Client: The target is methylmalonyl-CoA epimerase from Eubacteriales: MSGHGKVTMEEGENMPIKKVNHIAIAVKDIDKGISFYRDILRLPYYGTQIVEAAGCKAAFFGCGDLEIELVQGIEDFAAVNRFIEERGEGLYHIAYEVDDLEQDMRYFRSIGVGLRNPVPRPGANHTLVNYIDAEAGHGVISELVQKTEQ

The starting minibinder is: SKERIERHIRQTEIYLRYLRKTLKRLQKELKELEEAGDPADKQEIKILKESIKFFKRAIAENEAILAALKAMQ

Predicted complex (target, then binder):
Amino acid sequence: MSGHGKVTMEEGENMPIKKVNHIAIAVKDIDKGISFYRDILRLPYYGTQIVEAAGCKAAFFGCGDLEIELVQGIEDFAAVNRFIEERGEGLYHIAYEVDDLEQDMRYFRSIGVGLRNPVPRPGANHTLVNYIDAEAGHGVISELVQKTEQ
Amino acid sequence: SKERIERHIRQTEIYLRYLRKTLKRLQKELKELEEAGDPADKQEIKILKESIKFFKRAIAENEAILAALKAMQ
């Protein structure tokens, strides 16, 4: 009788977070921010995009394996406007890249970690995003970002 | 540059597929909550409606991008 060799399939064989995707900075004037990061820090500038769903524009810069993102609200409903009103310009969030945002949201909920939105929201550059608010993140907003090119 | 345009088209189509699939699921969930009529779901219904609005804007934006890319071929 040979009962060895069982195969067990475990949930979560992939890590829920792969790497830091970007660090976002809330700014009142994105052109002044671009001048600092592109011209003074001399980071490679990848351009500015409008994220219509979020009511903002975002400028992107390379920095090693991650990007710096500047975010300026251009519509009244943009969440970054409330952030700036309450806290001023500065560190907005750290974004972590995930492979399957829906699956990771289920994992976080199963261990009692709340998410800002009940479902993923559209983000910049063909992404889906959600947020873990600053209270759980010890004062730092954590964005989870899924690229849809995979 | 023809290859870049074709790749951008494919990326946009993949993104639209994800957005449309998610929108359908949100709309189904909203319908189920509204049919149940539980007053305890009022805040969840509001959040779902806001999320649906976000997805509709994102879909419209990407449909316009796709049309512009196809016109460049």
């Amino acid at each position: 009788m040979s009962g060895h060799g069982k195969v067990t399939m475990e949930e979560g064989e992939n890590m829920p977070i792969k790497k830091v995707n970007h660090i976002a900075i809330a700014v009142k004037d994105i052109d002044k921010g671009i001048s600092f990061y592109r011209d003074i820090l001399r980071l490679p500038y990848y351009g500015t995009q409008i994220v219509e769903a979020a009511g903002c524009k975002a400028a992107f810069f390379g920095c090693g394996d991650l990007e710096i993102e500047l975010v300026q609200g251009i519509e009244d409903f943009a969440a970054v406007n409330r952030f700036i009103e309450e806290r001023g310009e500065g560190l907005y969030h750290i974004a972590y890249e995930v492979d399957d945002l829906e699956q990771d949201m289920r994992y976080f909920r199963s261990i009692g970690v709340g998410l800002r939105n009940p479902v993923p929201r559209p983000g910049a550059n063909h992404t889906l995003v959600n947020y873990i608010d600053a209270e759980a993140g010890h004062g730092v907003i954590s964005e989870l970002v899924q690229k849809t090119e995979q | 540059s023809k290859e870049r345009i074709e790749r951008h088209i494919r990326q946009t189509e993949i993104y639209l597929r994800y957005l449309r699939k998610t929108l359908k699921r949100l709309q189904k969930e909203l319908k189920e909550l509204e049919e149940a009529g539980d007053p305890a779901d009022k805040q969840e219904i509001k959040i779902l409606k806001e999320s649906i609005k976000f997805f509709k804007r994102a879909i419209a934006e990407n449909e316009a991008i796709l049309a512009a890319l196809k016109a460049m071929q």

What is the site like?

Consultant: It centres on the target's strand and loop residues from Arg116 to Leu128, together with Ile50 to Ala53, Phe77, Glu102, Thr148 and Glu149. All structures and outcomes here come from computation, not experiment. Each mutant is built on and compared with the reference, the best design so far.

Client: What does E61A, in the binder's second helix, do?

Consultant: Computed binding goes up sharply, making this the reference. The starting design cannot be placed reliably on the target, whereas binder Ala61 rests against target Glu52. Removing the binder's glutamate probably relieves repulsion between negative charges.

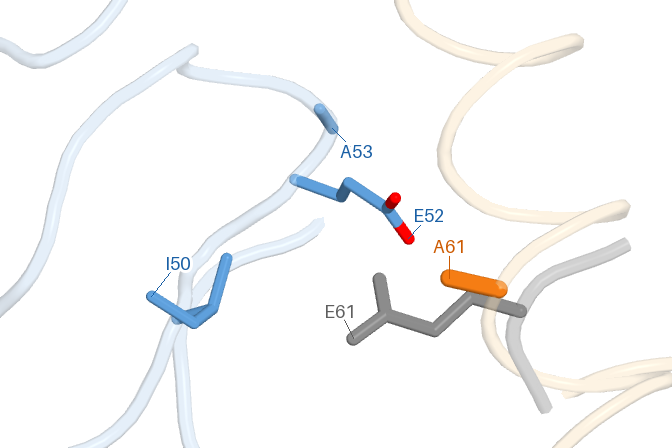
E61A beside target Ile50, Glu52 and Ala53, with the old side chain gray, the new one orange and target residues blue. Here and below, any dashes link polar atoms that lie close in one sampled model; the text goes by what most predictions agree on, which may be fewer bonds.

Client: What about I14L+Y15H+F54W?

Consultant: That is expected to hurt, so the reference stays. Binder Tyr15, in the first helix, hydrogen-bonds to the backbone of target Gly123 and Thr127. Histidine still meets target Pro122 and His126 but loses those bonds, a plausible cause. Binder Leu14 only grazes the target, and Trp54 keeps most of the phenylalanine's contacts, though no mutation is isolated here.

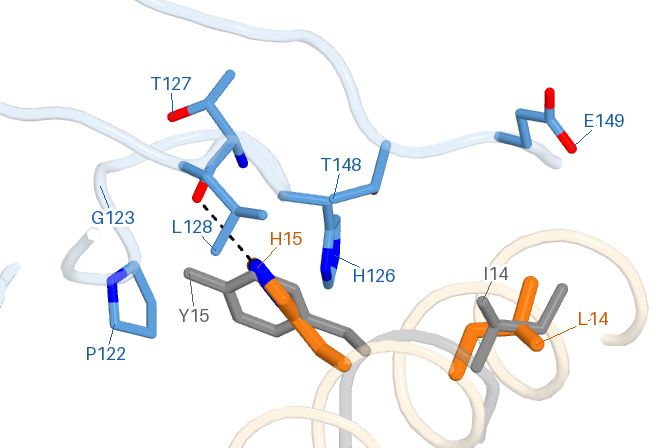
Y15H and I14L near target Gly123, His126 and Thr127.

Client: And R25M+R57Y?

Consultant: Computed binding goes down steeply, and both are dropped. Binder Arg57 hydrogen-bonds to the backbone of target Ala53 and lies against target Phe77, while binder Arg25 brushes target Glu102. The mutant has no dependable placement, so its contacts cannot show which loss matters.

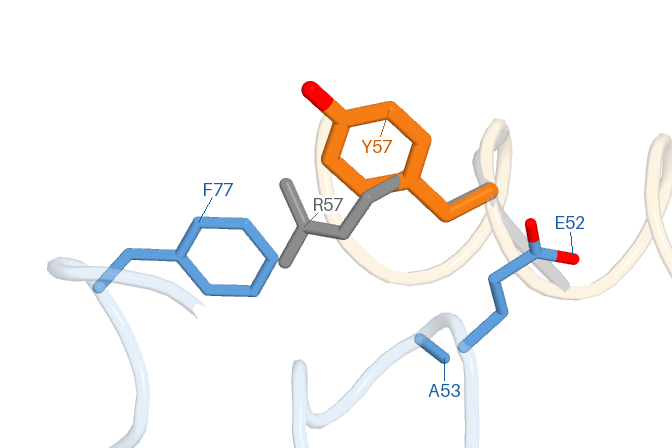
R57Y laid onto the reference pose, near target Glu52, Ala53 and Phe77.

Client: How does Q11K+A61Q fare?

Consultant: It is expected to be a stronger binder and becomes the reference. Binder Gln61 keeps alanine's contact and adds hydrogen bonds to the backbone of target Ile50 and Glu52, which its amide can do without bringing negative charge. Binder Arg57 also gains a bond to that Glu52 backbone. Binder Lys11 now meets target Gln150, so the credit may be shared.

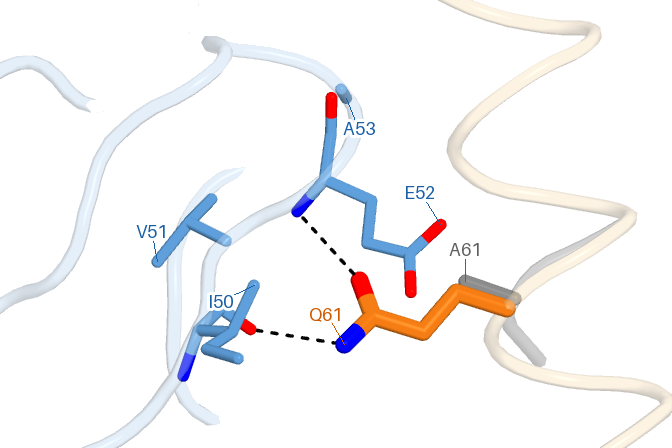
A61Q alongside target Ile50 to Ala53.

Client: What happens with S51A, in the second helix?

Consultant: Computed binding goes down, so serine stays. Binder Ser51 hydrogen-bonds to target Arg121, which alanine, lacking the hydroxyl, hardly reaches. Some packing against target Val119 and Pro122 also disappears, suggesting that the bond helps seat the binder.

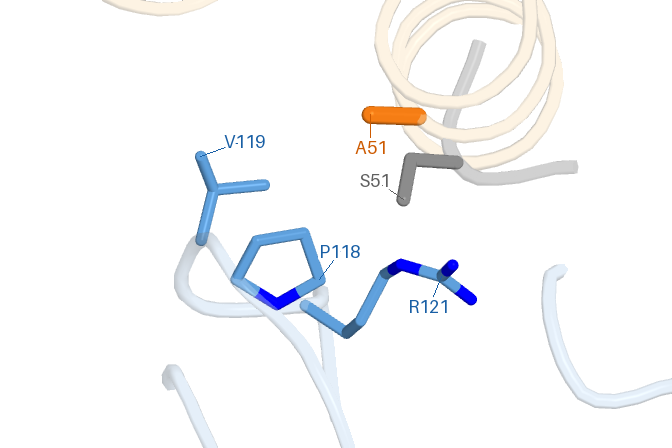
S51A near target Pro118, Val119 and Arg121.

Client: And I14N, in the first helix?

Consultant: Computed binding is essentially unchanged, and the reference stands. Binder Ile14 has no lasting contact, and asparagine only skims target Gln150. Binder Lys11 loses its contact with that residue at no evident cost.

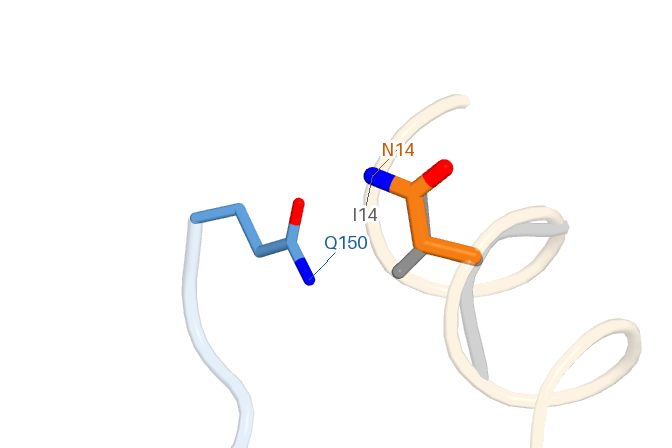
I14N near target Gln150.

Client: What does Y15K+R57L do?

Consultant: It is expected to be a much weaker binder and is set aside. No reliable complex emerges. Binder Tyr15 and Arg57 both hydrogen-bond to target backbone while packing against nearby residues. Lysine lacks the ring and leucine's side chain cannot hydrogen-bond, so either loss could be responsible.

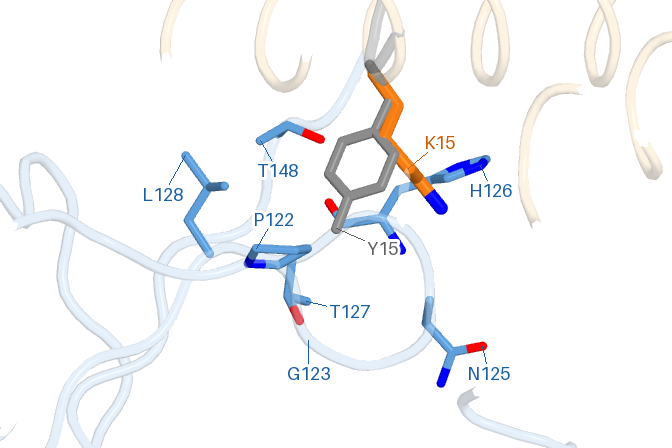
Y15K laid onto the reference pose, near target Gly123, His126 and Thr127.

Client: How about Y18L+N62S?

Consultant: The pair is expected to hurt and is not kept. Binder Leu18 retains tyrosine's contact with target Leu128 and adds target Thr148, while binder Ser62 loses a faint touch on target His126. Those changes explain little, but binder Tyr15 and Phe55 also lose some packing, which may matter more.

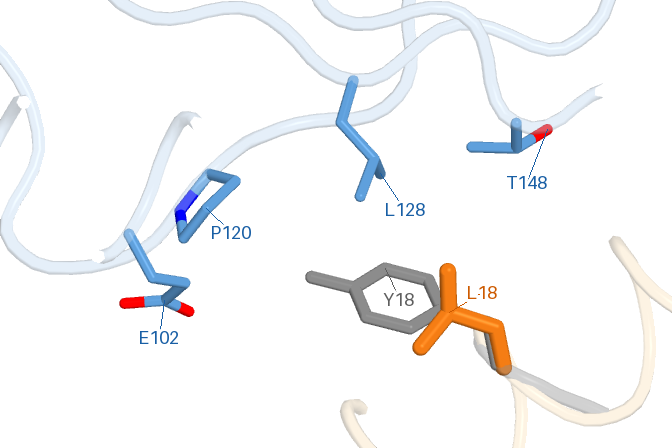
Y18L among target Glu102, Pro120, Leu128 and Thr148.

Client: What comes of T22M+L26I+F55Y?

Consultant: Computed binding goes up, and all three enter the reference. Binder Tyr55 keeps a ring against target Arg121 and Pro122 and adds a hydrogen bond to the backbone of target Pro120. Binder Met22 reaches that same proline, where the shorter threonine only grazed target Val119. Binder Ile26 covers Val119 as leucine did. Both the hydroxyl and the longer nonpolar side chain plausibly contribute.

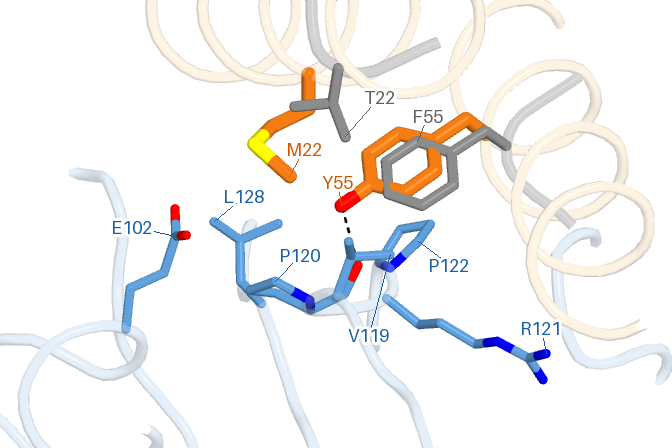
F55Y and T22M around target Val119 to Pro122.

Client: And I26D, in the first helix?

Consultant: It is expected to hurt badly, so isoleucine remains. Binder Ile26 sits against target Val119, and with aspartate the binder has no trustworthy placement. Pressing a charge against a nonpolar patch is probably too costly.

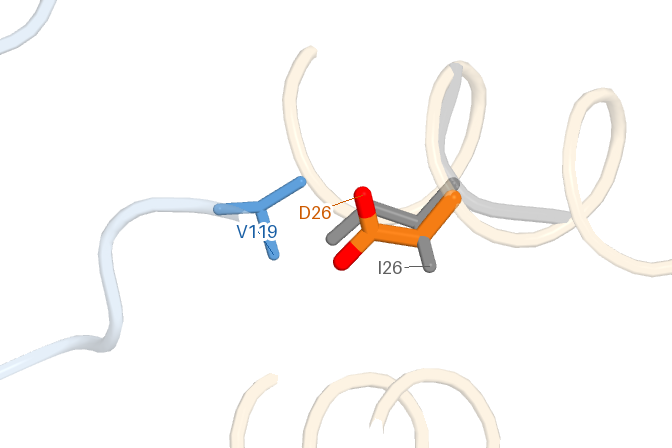
I26D laid onto the reference pose, beside target Val119.

Client: What about S51A+Y55F?

Consultant: Computed binding goes down a long way, and the reference holds. Binder Ala51 still touches target Arg121, and binder Phe55 still covers target Pro120 to Pro122, but the hydroxyls and their hydrogen bonds are gone. Packing alone apparently cannot replace them.

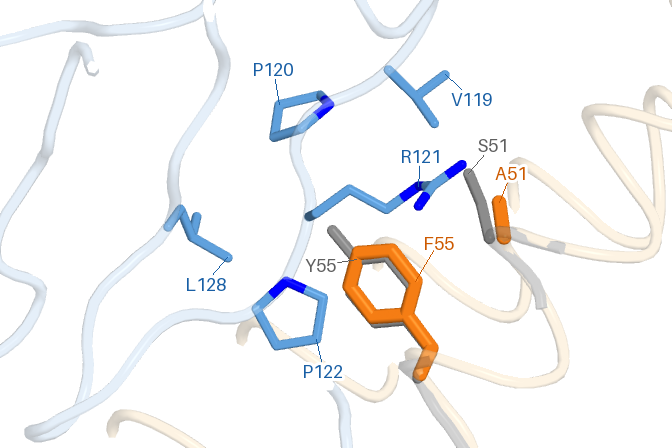
Y55F and S51A near target Pro120, Arg121 and Pro122.

Client: How does E50Q+F54W compare?

Consultant: It is expected to bind about equally well and is not adopted. Binder Gln50 gives up glutamate's salt bridge to target Arg121. Binder Trp54 leaves target Ala53 and Pro122 and meets target Asn117. Even binder Ser51 loses its hydrogen bond, so the contacts do not readily explain the level result.

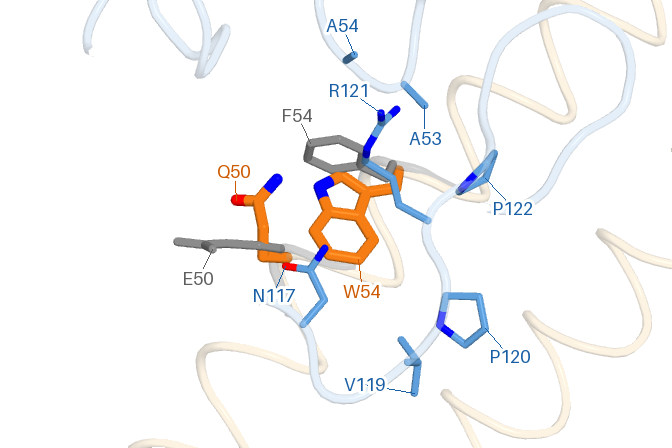
F54W and E50Q near target Ala53, Asn117 and Arg121.

Client: And H8T+Y55M?

Consultant: This is expected to be a weaker binder, so neither is kept. Binder Met55 touches only target Pro122, losing tyrosine's broader packing and its bond to target Pro120. That seems the likelier cause, since binder Thr8 gives up only a marginal contact with target His126.

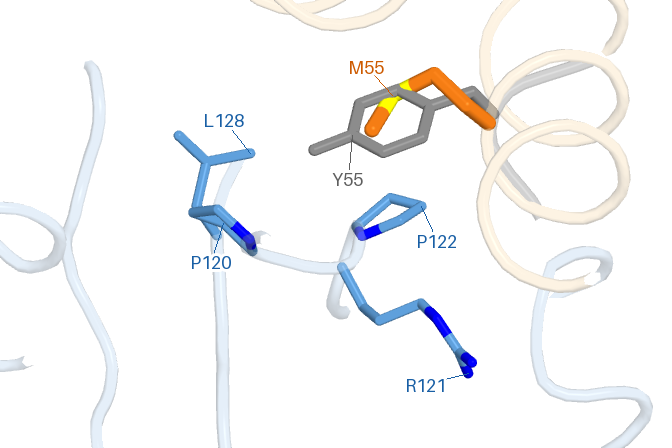
Y55M beside target Pro120, Arg121, Pro122 and Leu128.

Client: What does S51M+Y55H do?

Consultant: Computed binding goes down, leaving the reference in place. Binder Met51 trades the hydrogen bond to target Arg121 for packing against target Asn117 and Val119. Binder His55, shorter than tyrosine, keeps only target Pro122. New polar contacts with target Glu149 and His126 apparently fail to compensate.

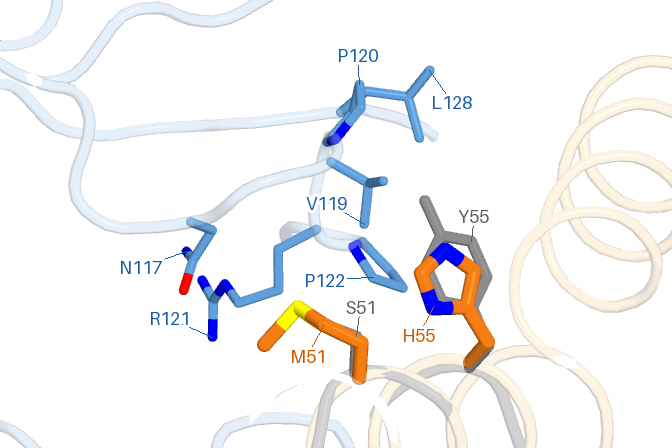
Y55H and S51M near target Asn117 and Val119 to Pro122.

Client: How about R25I+N62F?

Consultant: It is expected to hurt greatly and is discarded. In the reference, binder Arg25 forms a salt bridge with target Glu102, which isoleucine cannot make. Binder Phe62 presses against target His126, but the binder shifts, and its Tyr15 loses the bond to target Gly123. Either the lost charge or the added bulk could drive this.

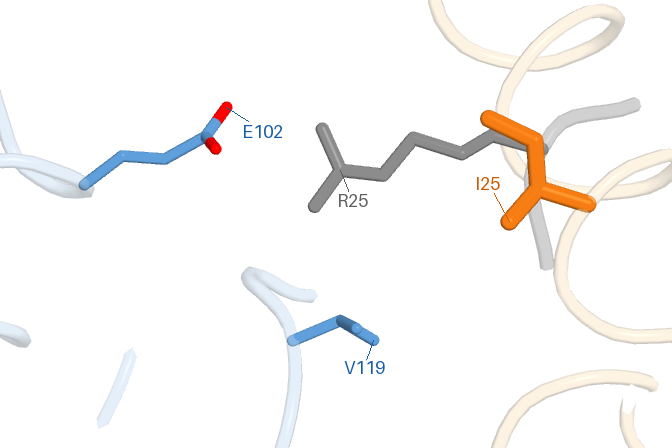
R25I near target Glu102 and Val119.

Client: And S51A+Q61E?

Consultant: Computed binding goes down sharply, so the reference stays. Binder Glu61 puts negative charge beside target Glu52 and loses glutamine's backbone hydrogen bonds, while binder Ala51 cannot bond to target Arg121. Both probably contribute, given the single mutations at these positions.

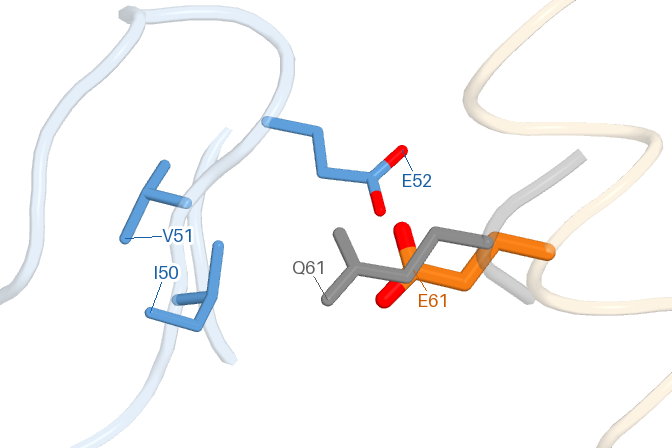
Q61E alongside target Ile50, Val51 and Glu52.

Client: What happens with Y18V+F54A?

Consultant: It is expected to be a much stronger binder and becomes the reference. Binder Val18 only brushes target Leu128 and Thr148, where tyrosine packed against the latter. Binder Ala54 keeps target Ala53 but leaves target Arg121 and Pro122, and binder Glu50 loses its salt bridge. These reduced contacts do not explain the gain. Smaller side chains might let the helices settle more comfortably, but neither mutation is tested alone.

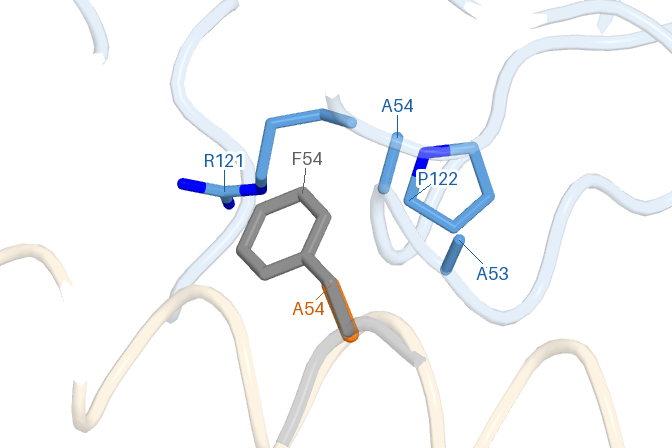
F54A near target Ala53, Ala54, Arg121 and Pro122.

Client: Which design is best overall?

Consultant: That one, which is expected to bind far more strongly than the start and has a confidently predicted interface. It carries Q11K+Y18V+T22M+L26I+F54A+F55Y+E61Q.

Its sequence is: SKERIERHIRKTEIYLRVLRKMLKRIQKELKELEEAGDPADKQEIKILKESIKAYKRAIAQNEAILAALKAMQ

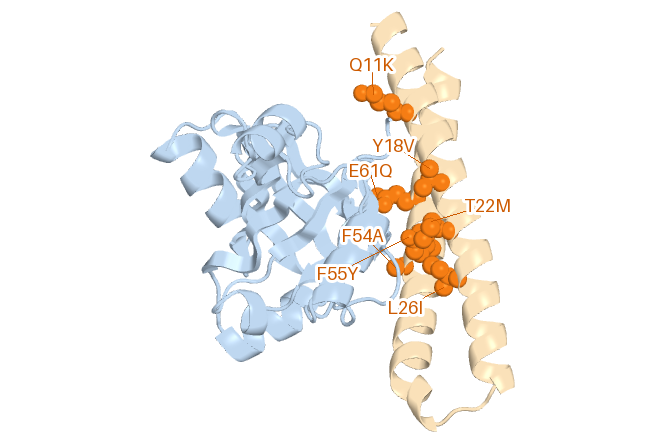
The final complex, with the target pale blue, the binder pale orange and side chains that differ from the start as orange spheres.

Client: So what does this target want from a binder?

Consultant: The predictions favor side chains that hydrogen-bond to the target's backbone while packing beside it. The binder's Tyr15 does this at target Gly123 and Thr127, its Tyr55 at target Pro120, its Arg57 at target Glu52 and Ala53, and its Gln61 at target Ile50 and Glu52.

They also favor serine at binder position 51 to bond with target Arg121, and nonpolar cover for target Pro118 to Pro122, supplied by binder Leu19, Met22, Ile26, Ile47, Leu48 and Ala58. Binder Arg25 opposite target Glu102 seems worth keeping. Small residues at binder positions 18 and 54 are favored as a pair, while position 14 appears tolerant.

The predictions disfavor negative charge at binder positions 26 and 61, and mutants that strip away the hydrogen-bonding tyrosines, serine or arginines. Extra bulk and extra contacts do not in themselves raise computed binding.